# Mutating an antibody Fv against a bacterial EVE domain-containing protein

The target is an EVE domain-containing protein from bacteria. Its sequence is: MKPIRVFLLKGKESMIDHVKSIQTLGCAYWKKSRNKKLEVGDICYLYLIGKGHYQVRYRLEVVDTSCVREDSSCWITPFQADENCYKLIPTFTMYEGKELSLDTLEEIGINRHTQFKELNEFQEDFLNKYFE

The site lies mainly on helices near the target's C-terminus, together with neighbouring strand and loop residues and the N-terminal segment. It combines a hydrophobic patch with many acidic side chains.

The binder is an antibody Fv with a heavy chain (HC) and a light chain (LC). It starts as: VH: DVQLVESGGGLVQPGGSRKLSCAASGFTFSKYGMHWVRQAPEMGLEWVAYISDDGLRKYYGDTVKGRFTISRDNPKNTLFLQMTSLRSEDTAMYYCARTASPRVKENPFFQYWGQGTSVTVSS VL: NIMLTQSPSSLAVSAGERVTMSCKSTQSLFIRILNKNPLAWYQQKPGQSPKLLIYWGSNRASGVPDRFTGSGSGTDFTLTINSVQPEDLAVYYCHQALDGNTFGGGTKLEIK

The predicted pose of the binder on its target:
């Protein structure tokens, strides 16, 4: 069995309503980039920017690395079709507390400006507690 | 009482391979992540690797990444370290270690250590 | 990478003396939400495996005598042995568990 990789991922609620996508479609879609190289089975802790969040809200699993995004109804800005996206599904319900702020992430060693980062053992175990 | 017993050390040539074992008893092995820590002769301690309780998450020190593989067999209460491409600087006493608590938030420090098994890489 | 620098590298004292040794981290270890520093001290006597002495910077592990005191926060940590005993002959290591588990180089304590 391949070891599981674990990442922090940030998402802006001002462009795409990620919460709506997860709650109504059962998944989130993510555009590929040079710095974002995900594989099926990877875990992403999703930090949401905006809309009263500013917290890690979801623990997601990558289930497809080459899908057509189908979340047009969740876009706040004009939809941009993409036929080669990541598809991620929640592994637990939304975290609704206030402890997983950017300040907390910085204290456990995650730079405030980081948009995507593979987590170390301490960071992963710390965040996992909130999604059990 | 918690007991950890390492085995599988010995003399090996550079470029060679060796698999270490750690037999665990006195606790529920499948509830704890496990570690390997090594100590070269007359030198300090160096963390080598970690494996989560379910075996699905693994982390390695920079000096062994790509050469060593940590694994576990929970039904048999056994931790393993597969070493390959061995170098003279891998010569050390190898310890398996368990944290005081299963959660890093509570106590991530190494309360329980085995007696160690010695690996010597010599030409 | 978080590096730990211990000083002095070695020292020799008479039984009954007070000893201090230092561990300095290249970045702060303090976690405000936990109000804790993920730093520990270990004792390793000749021919033995390491033994956990102090965890979270200042908490004594079970069975550790009162003469051992850990203090400090952030980047600067101190282990103090208030009245050294002959059985304290050992190398002492600090260890950070925040990022990648790093050990200091050790402080060797000898008893005259």
């Amino acid at each position: 069995m391949k070891p599981i990789r674990v990442f922090l991922l940030k998402g802006k609620e001002s462009m795409i309503d990620h919460v709506k996508s997860i709650q109504t479609l059962g998944c989130a879609y993510w555009k590929k980039s040079r710095n974002k190289k995900l594989e099926v089975g990877d875990i992403c802790y999703l930090y949401l920017i905006g809309k009263g969040h500013y917290q890690v809200r979801y623990r997601l699993e990558v289930v497809d690395t080459s899908c057509v995004r189908e979340d047009s109804s969740c876009w706040i800005t004009p939809f941009q079709a993409d036929e080669n996206c990541y598809k991620l599904i929640p592994t637990f319900t939304m975290y609704e507390g206030k402890e997983l702020s950017l300040d907390t992430l910085e204290e456990i060693g995650i730079n405030r400006h980081t948009q995507f980062k593979e987590l170390n053992e301490f960071q992963e175990d710390f965040l996992n507690k909130y999604f059990e | 009482d918690v007991q950890l017993v390492e085995s599988g050390g010995g003399l090996v040539q550079p470029g060679g391979s060796r698999k270490l074992s750690c037999a665990a008893s006195g606790f529920t092995f499948s509830k704890y992540g496990m570690h390997w820590v090594r100590q070269a002769p007359e030198m300090g301690l160096e963390w080598v690797a970690y494996i989560s309780d379910d075996g699905l998450r693994k982390y390695y020190g920079d000096t062994v990444k790509g050469r060593f593989t940590i694994s576990r067999d929970n039904p048999k209460n056994t931790l393993f370290l597969q070493m390959t491409s061995l170098r003279s600087e891998d010569t050390a006493m190898y310890y398996c270690a368990r944290t005081a608590s299963p959660r890093v938030k509570e106590n991530p420090f190494f309360q329980y250590w085995g007696q160690g098994t010695s690996v010597t890489v010599s030409s | 990478n978080i590096m730990l620098t211990q000083s002095p590298s070695s020292l020799a004292v008479s039984a009954g003396e007070r000893v201090t040794m230092s561990c300095k981290s290249t970045q702060s270890l303090f976690i405000r939400i936990l109000n804790k520093n993920p730093l520990a001290w270990y004792q390793q006597k000749p021919g033995q495996s390491p033994k956990l002495l102090i965890y979270w910077g200042s908490n004594r592990a079970s069975g550790v005598p009162d003469r051992f005191t850990g203090s400090g926060s952030g980047t600067d940590f101190t282990l103090t042995i208030n009245s050294v005993q002959p059985e304290d002959l050992a190398v002492y290591y600090c260890h950070q568990a925040l990022d990648g588990n790093t050990f200091g180089g050790g402080t060797k304590l000898e008893i005259k």

Numbering is sequential along each chain rather than following an antibody scheme. All structures here are predictions, and every outcome is computed from their interfaces rather than measured.

At the start, HC CDR2 meets the target's N-terminus, E121 and E124, while HC CDR3 lies over target D125 and K129. LC CDR1 and CDR3 cover target I108, F122 and F126 and nearby polar residues. Each trial modifies the best design so far, called the template.

## Trial 1: LC N101H

LC N101H ranks about level with the template and is not kept. In LC CDR3, asparagine hydrogen-bonds to target E121, and histidine does the same, suggesting that either donor suits this carboxylate. Elsewhere, a backbone hydrogen bond to target D125 shifts from HC V104 to HC K105.

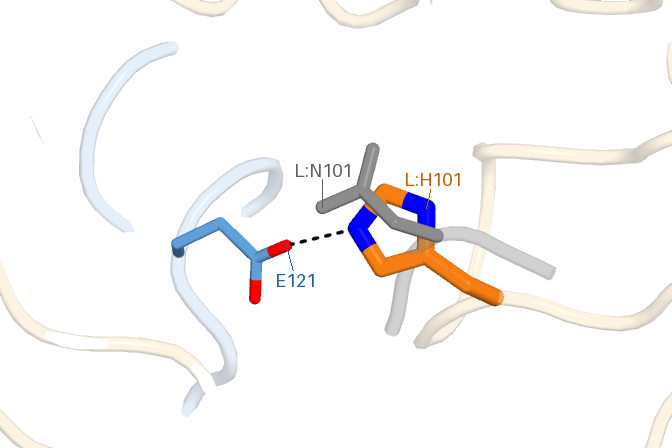
LC N101H beside target E121, with the old side chain in gray, the new one in orange and the target in blue. Only one of the repeated predictions is pictured each time, with dashes for its possible hydrogen bonds; the discussion ignores those that don't recur across predictions.

## Trial 2: HC K58Q

HC K58Q leaves the ranking essentially unchanged, so the template stays. The CDR2 lysine only grazes target P3, whereas glutamine rests against it. That closer fit appears to add little by itself.

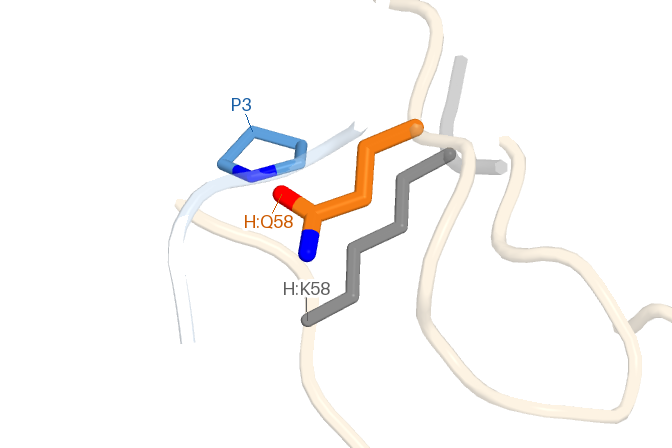
HC K58Q next to target P3.

## Trial 3: LC I33Y

LC I33Y ranks far worse and is discarded. The CDR1 isoleucine fits against target E99, T104 and F126. With tyrosine, the complex has no reliable predicted arrangement, so new contacts cannot be described. The larger ring may not fit the space that isoleucine occupies.

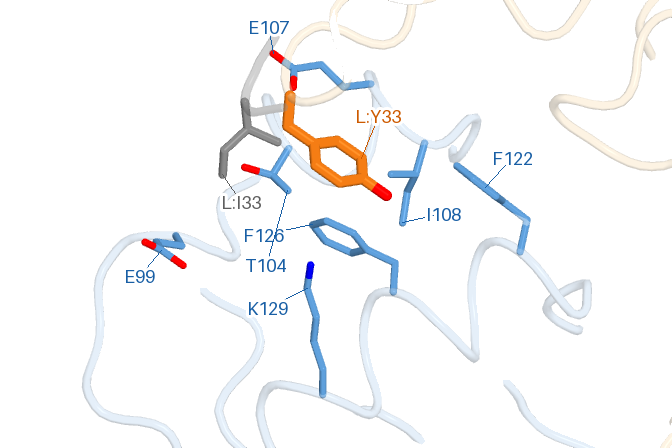
LC I33Y among target residues including E99, T104 and F126.

## Trial 4: LC R32N

LC R32N underperforms the template in silico and is dropped. The CDR1 arginine lies against target E107, forming a salt bridge and a backbone hydrogen bond. Asparagine preserves the packing and the backbone bond but replaces the ion pair with a side-chain hydrogen bond. Losing the charge without compensation elsewhere is a plausible cost.

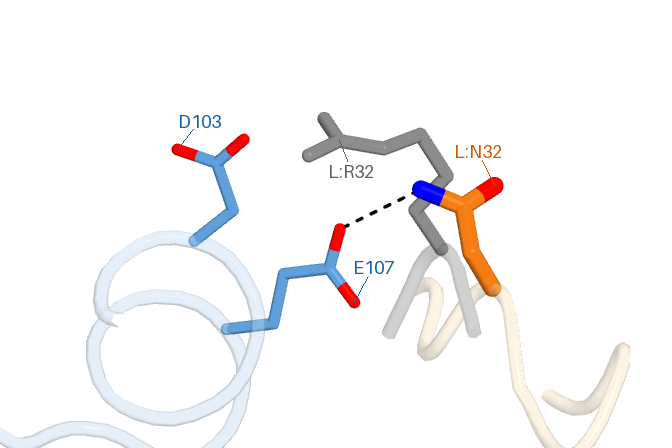
LC R32N with target D103 and E107.

## Trial 5: HC K105T

HC K105T ranks better and becomes the template. The CDR3 lysine sits against target K129, bringing like charges together. Threonine instead hydrogen-bonds to target D125 and K129, bonds to D125 through its backbone too, and nestles against F122, D125 and F126. A short, neutral side chain with both a hydroxyl and a methyl group seems well matched to this mixed surface.

Packing also spreads: HC Y59 reaches target L119, HC V104 reaches target E121, and LC W56 reaches target F122.

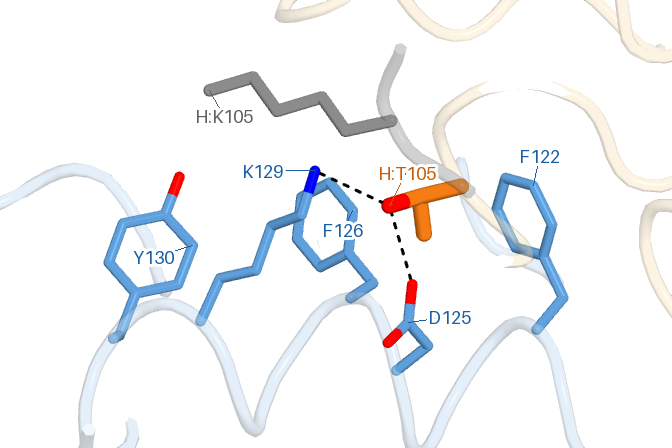
HC K105T with target F122, D125, F126, K129 and Y130.

## Trial 6: HC R57S and LC G100M

Together, HC R57S and LC G100M rank far worse, and neither is retained. In HC CDR2, arginine lies along target I4, V6 and E124 and forms a salt bridge with E124. Serine hardly reaches I4 or E124, and HC K58 loses its packing against target P3. In LC CDR3, glycine and methionine both merely brush target N120. The missing arginine is the likelier cause, although the pair does not isolate it.

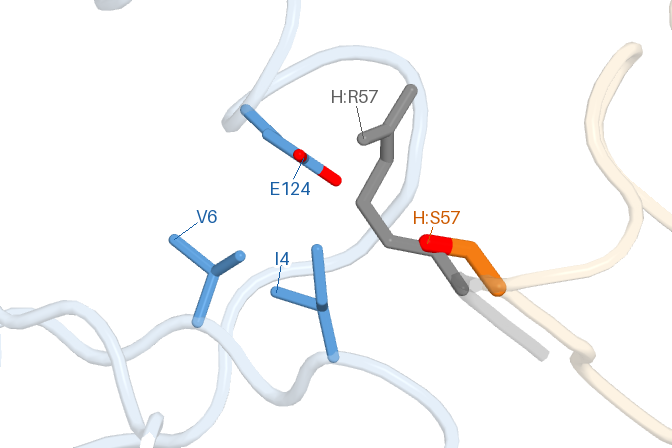
HC R57S near target I4, V6 and E124.

## Trial 7: HC Q111G

HC Q111G outperforms the template in silico and is carried forward. Neither residue at this CDR3 position makes a lasting contact with the target, so local contacts do not explain the gain. LC D99 acquires a hydrogen bond to target Q123, which may reflect an indirect adjustment of the loops.

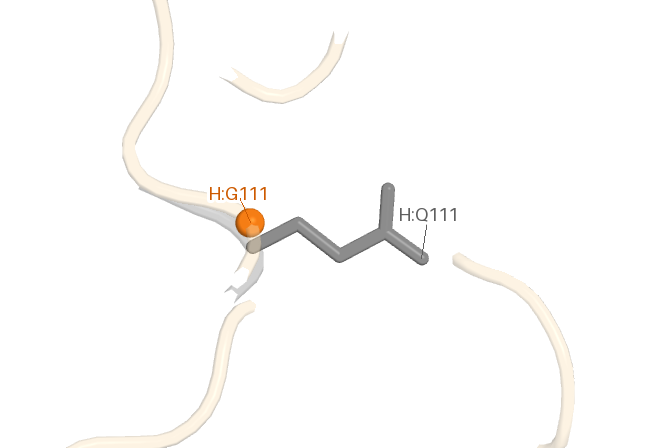
HC Q111G, with no target residue close enough to be drawn.

## Trial 8: HC Y59N

With HC Y59N, the ranking holds steady and the template is unchanged. The CDR2 tyrosine covers target L119, N120 and E121. Asparagine packs only against N120 but adds a hydrogen bond to E121, while HC R103 comes near the like charge of target K129. The polar gain may roughly offset these costs.

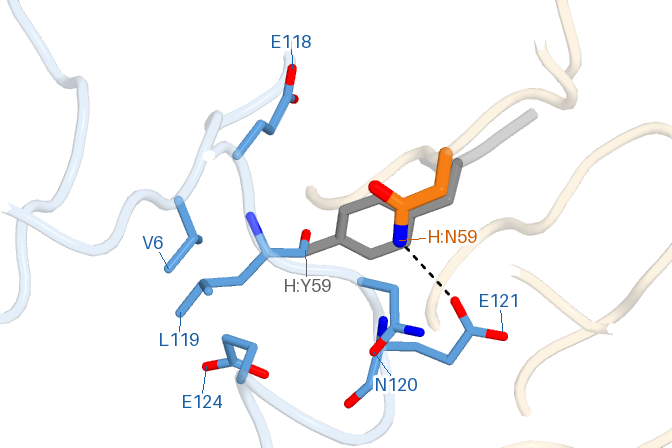
HC Y59N among target residues including L119, N120 and E121.

## Trial 9: HC L56V and HC Y59A

The combination of HC L56V and HC Y59A ranks far worse and is set aside. In the template's CDR2, leucine contacts target M1 and I4 and shares a backbone-to-backbone hydrogen bond with I4, while tyrosine spans target L119 to E121. The mutant cannot be placed on the target with confidence. Shortening both side chains may remove too much of the loop's support, but their separate effects are unknown.

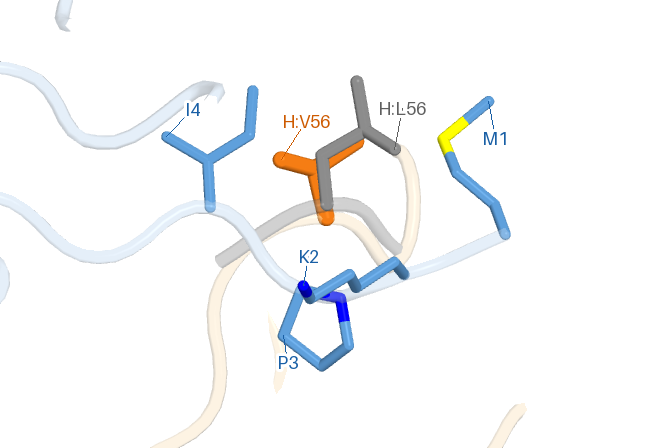
HC L56V beside target M1, K2, P3 and I4.

## Trial 10: HC V104P and LC R32S

HC V104P with LC R32S ranks better, and both enter the template. In HC CDR3, proline keeps valine's packing against target E121 and D125 but gives up F122. In LC CDR1, serine retains the backbone bond to target E107 and trades arginine's packing and salt bridge for a side-chain hydrogen bond.

These contacts do not account for the gain. Proline may stiffen its loop in a useful shape, or serine may fit better than the asparagine of trial 4, but neither can be credited alone. The salt bridge is evidently dispensable in this combination.

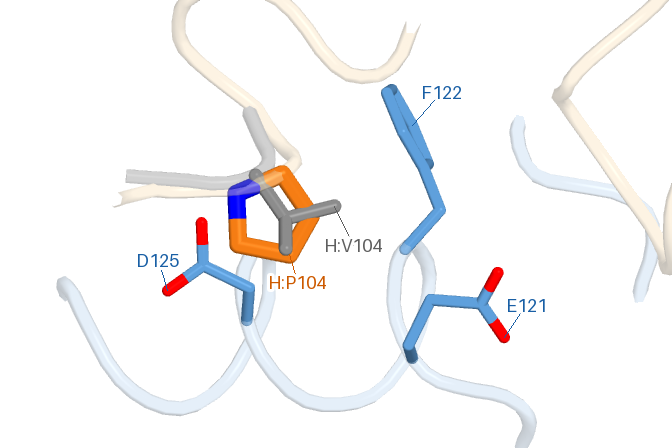
HC V104P with target E121, F122 and D125.

## Trial 11: LC L98I

LC L98I makes no appreciable difference to the ranking, and leucine remains. This CDR3 leucine touches target E107, I108, G109 and F122. Isoleucine keeps I108, F122 and the backbone hydrogen bond to target N120, although LC D99 loses its own bond to N120. Preserving the hydrophobic contacts may be enough here.

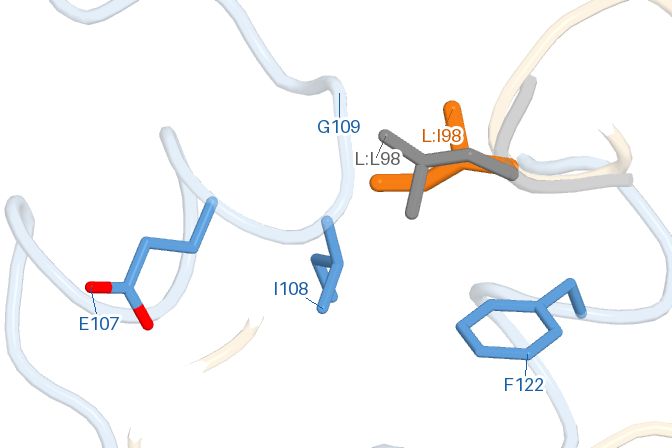
LC L98I with target E107, I108, G109 and F122.

## Trial 12: HC T105K

HC T105K underperforms by a wide margin in silico, so threonine stays. Lysine retains packing and a backbone bond with target D125 and finds a salt bridge to target E132. However, threonine's side-chain hydrogen bonds and its contacts with target F122 and F126 disappear. HC R103 also loses its salt bridge to target D125 and its packing against D125 and K129.

LC I33 gains contact with target F126, but this and the new ion pair apparently cannot replace the disrupted network. The result agrees with trial 5.

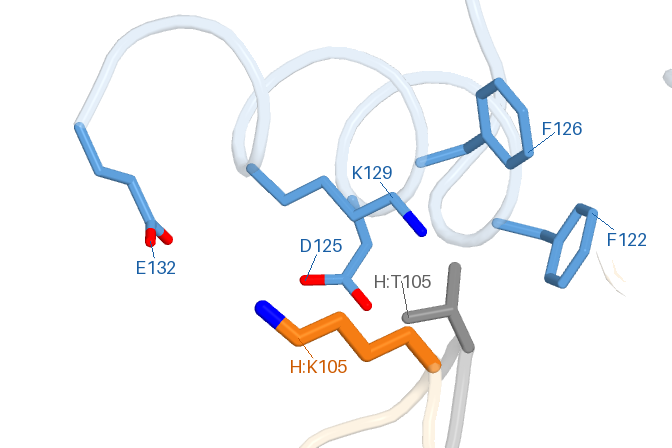
HC T105K with target F122, D125, F126, K129 and E132.

## Trial 13: HC K58Q and LC N101H

Pairing HC K58Q with LC N101H gives a design that ranks better and takes over as the template. Glutamine settles against target P3, where lysine has no persistent contact. Histidine keeps asparagine's hydrogen bond to target E121 and adds packing against it. Meanwhile, LC D99 gains packing with target Q123, and LC L98 loses its backbone bond to target N120.

Each mutation alone is neutral in the starting design. Small benefits may add up, or the intervening mutations may have changed their setting.

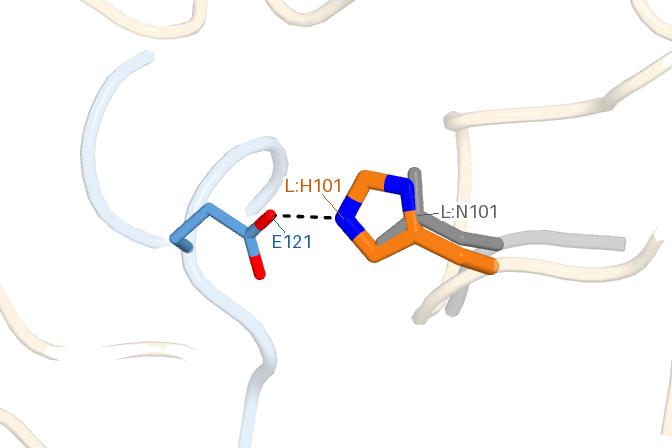
LC N101H next to target E121.

## Trial 14: LC F30G and LC S32Q

LC F30G plus LC S32Q ranks worse, leaving the template in place. In CDR1, position 30 only skims target E107 as either residue. Glutamine at 32 keeps the backbone bond to E107 but lacks serine's side-chain bond. LC I31, L98 and D99 lose packing against target I108, F122 and Q123, respectively, although LC I33 gains target F126 and HC Y59 bonds to the backbone of target L119. Such scattered changes suggest shifted loops, which either mutation could cause.

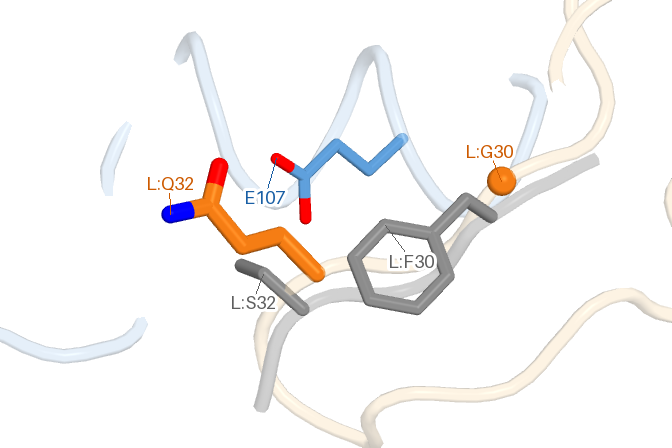
LC S32Q and LC F30G near target E107.

## Trial 15: HC P104F and LC G100Q

The design carrying HC P104F and LC G100Q underperforms in silico and is not adopted. Proline contacts target E121 and D125, whereas phenylalanine contacts F122, D125 and F126. LC position 100 still scarcely meets target N120.

LC I33 and P38 gain packing with the target's aromatic rings, but HC Y59 loses target L119, and HC R103 loses its salt bridge to target D125 and its packing against K129. The bulky ring may disturb HC CDR3, though a contribution from the LC mutation cannot be excluded.

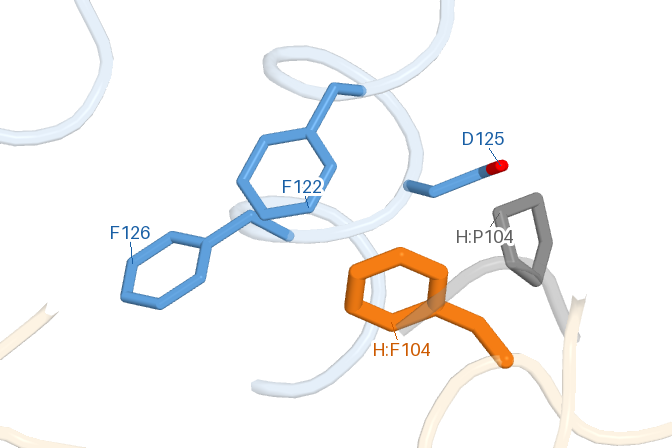
HC P104F with target F122, D125 and F126, the old binder overlaid on the new pose.

## The final design

The best design is the template from trial 13, carrying HC K58Q, V104P, K105T and Q111G with LC R32S and N101H. It ranks far better than the start, and its interface is predicted with confidence.

Its sequence is: VH: DVQLVESGGGLVQPGGSRKLSCAASGFTFSKYGMHWVRQAPEMGLEWVAYISDDGLRQYYGDTVKGRFTISRDNPKNTLFLQMTSLRSEDTAMYYCARTASPRPTENPFFGYWGQGTSVTVSS VL: NIMLTQSPSSLAVSAGERVTMSCKSTQSLFISILNKNPLAWYQQKPGQSPKLLIYWGSNRASGVPDRFTGSGSGTDFTLTINSVQPEDLAVYYCHQALDGHTFGGGTKLEIK

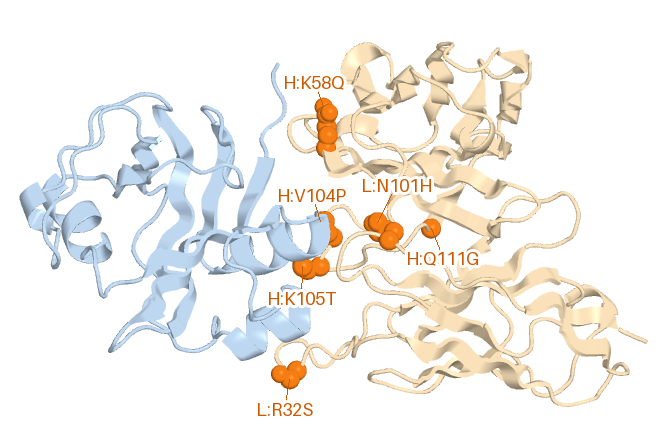
The whole final complex, with the target in pale blue, the binder in pale orange and side chains that differ from the start as orange spheres.

## What this target wants from a binder

The clearest predicted preference is threonine over lysine at HC 105, where a small polar residue can bond to target D125 and K129 while touching F122 and F126. Beside it, HC R103 pairs with target D125 and E132. The predictions also favor glycine at HC 111, and proline at HC 104 together with a serine at LC 32 that hydrogen-bonds to target E107.

In HC CDR2, the favored design keeps hydrophobic L56 against target M1 and I4, and positive R57 against target E124. HC 59 accepts tyrosine or asparagine. HC Q58 and LC H101, contacting target P3 and E121, are favored as a pair. Aliphatic residues at LC 31, 33, 34 and 98 cover the patch around target T104, I108, F122 and F126, while LC D99 supplies polar contacts to target K117, N120 and Q123.

The predictions disfavor tyrosine at LC 33 and asparagine at LC 32. They also disfavor the tested pairs that shorten HC 56 or 57, put phenylalanine at HC 104, or combine LC G30 with Q32. Overall, they favor close fit and preserved neighbouring contacts over added bulk or positive charge, even on this acidic site.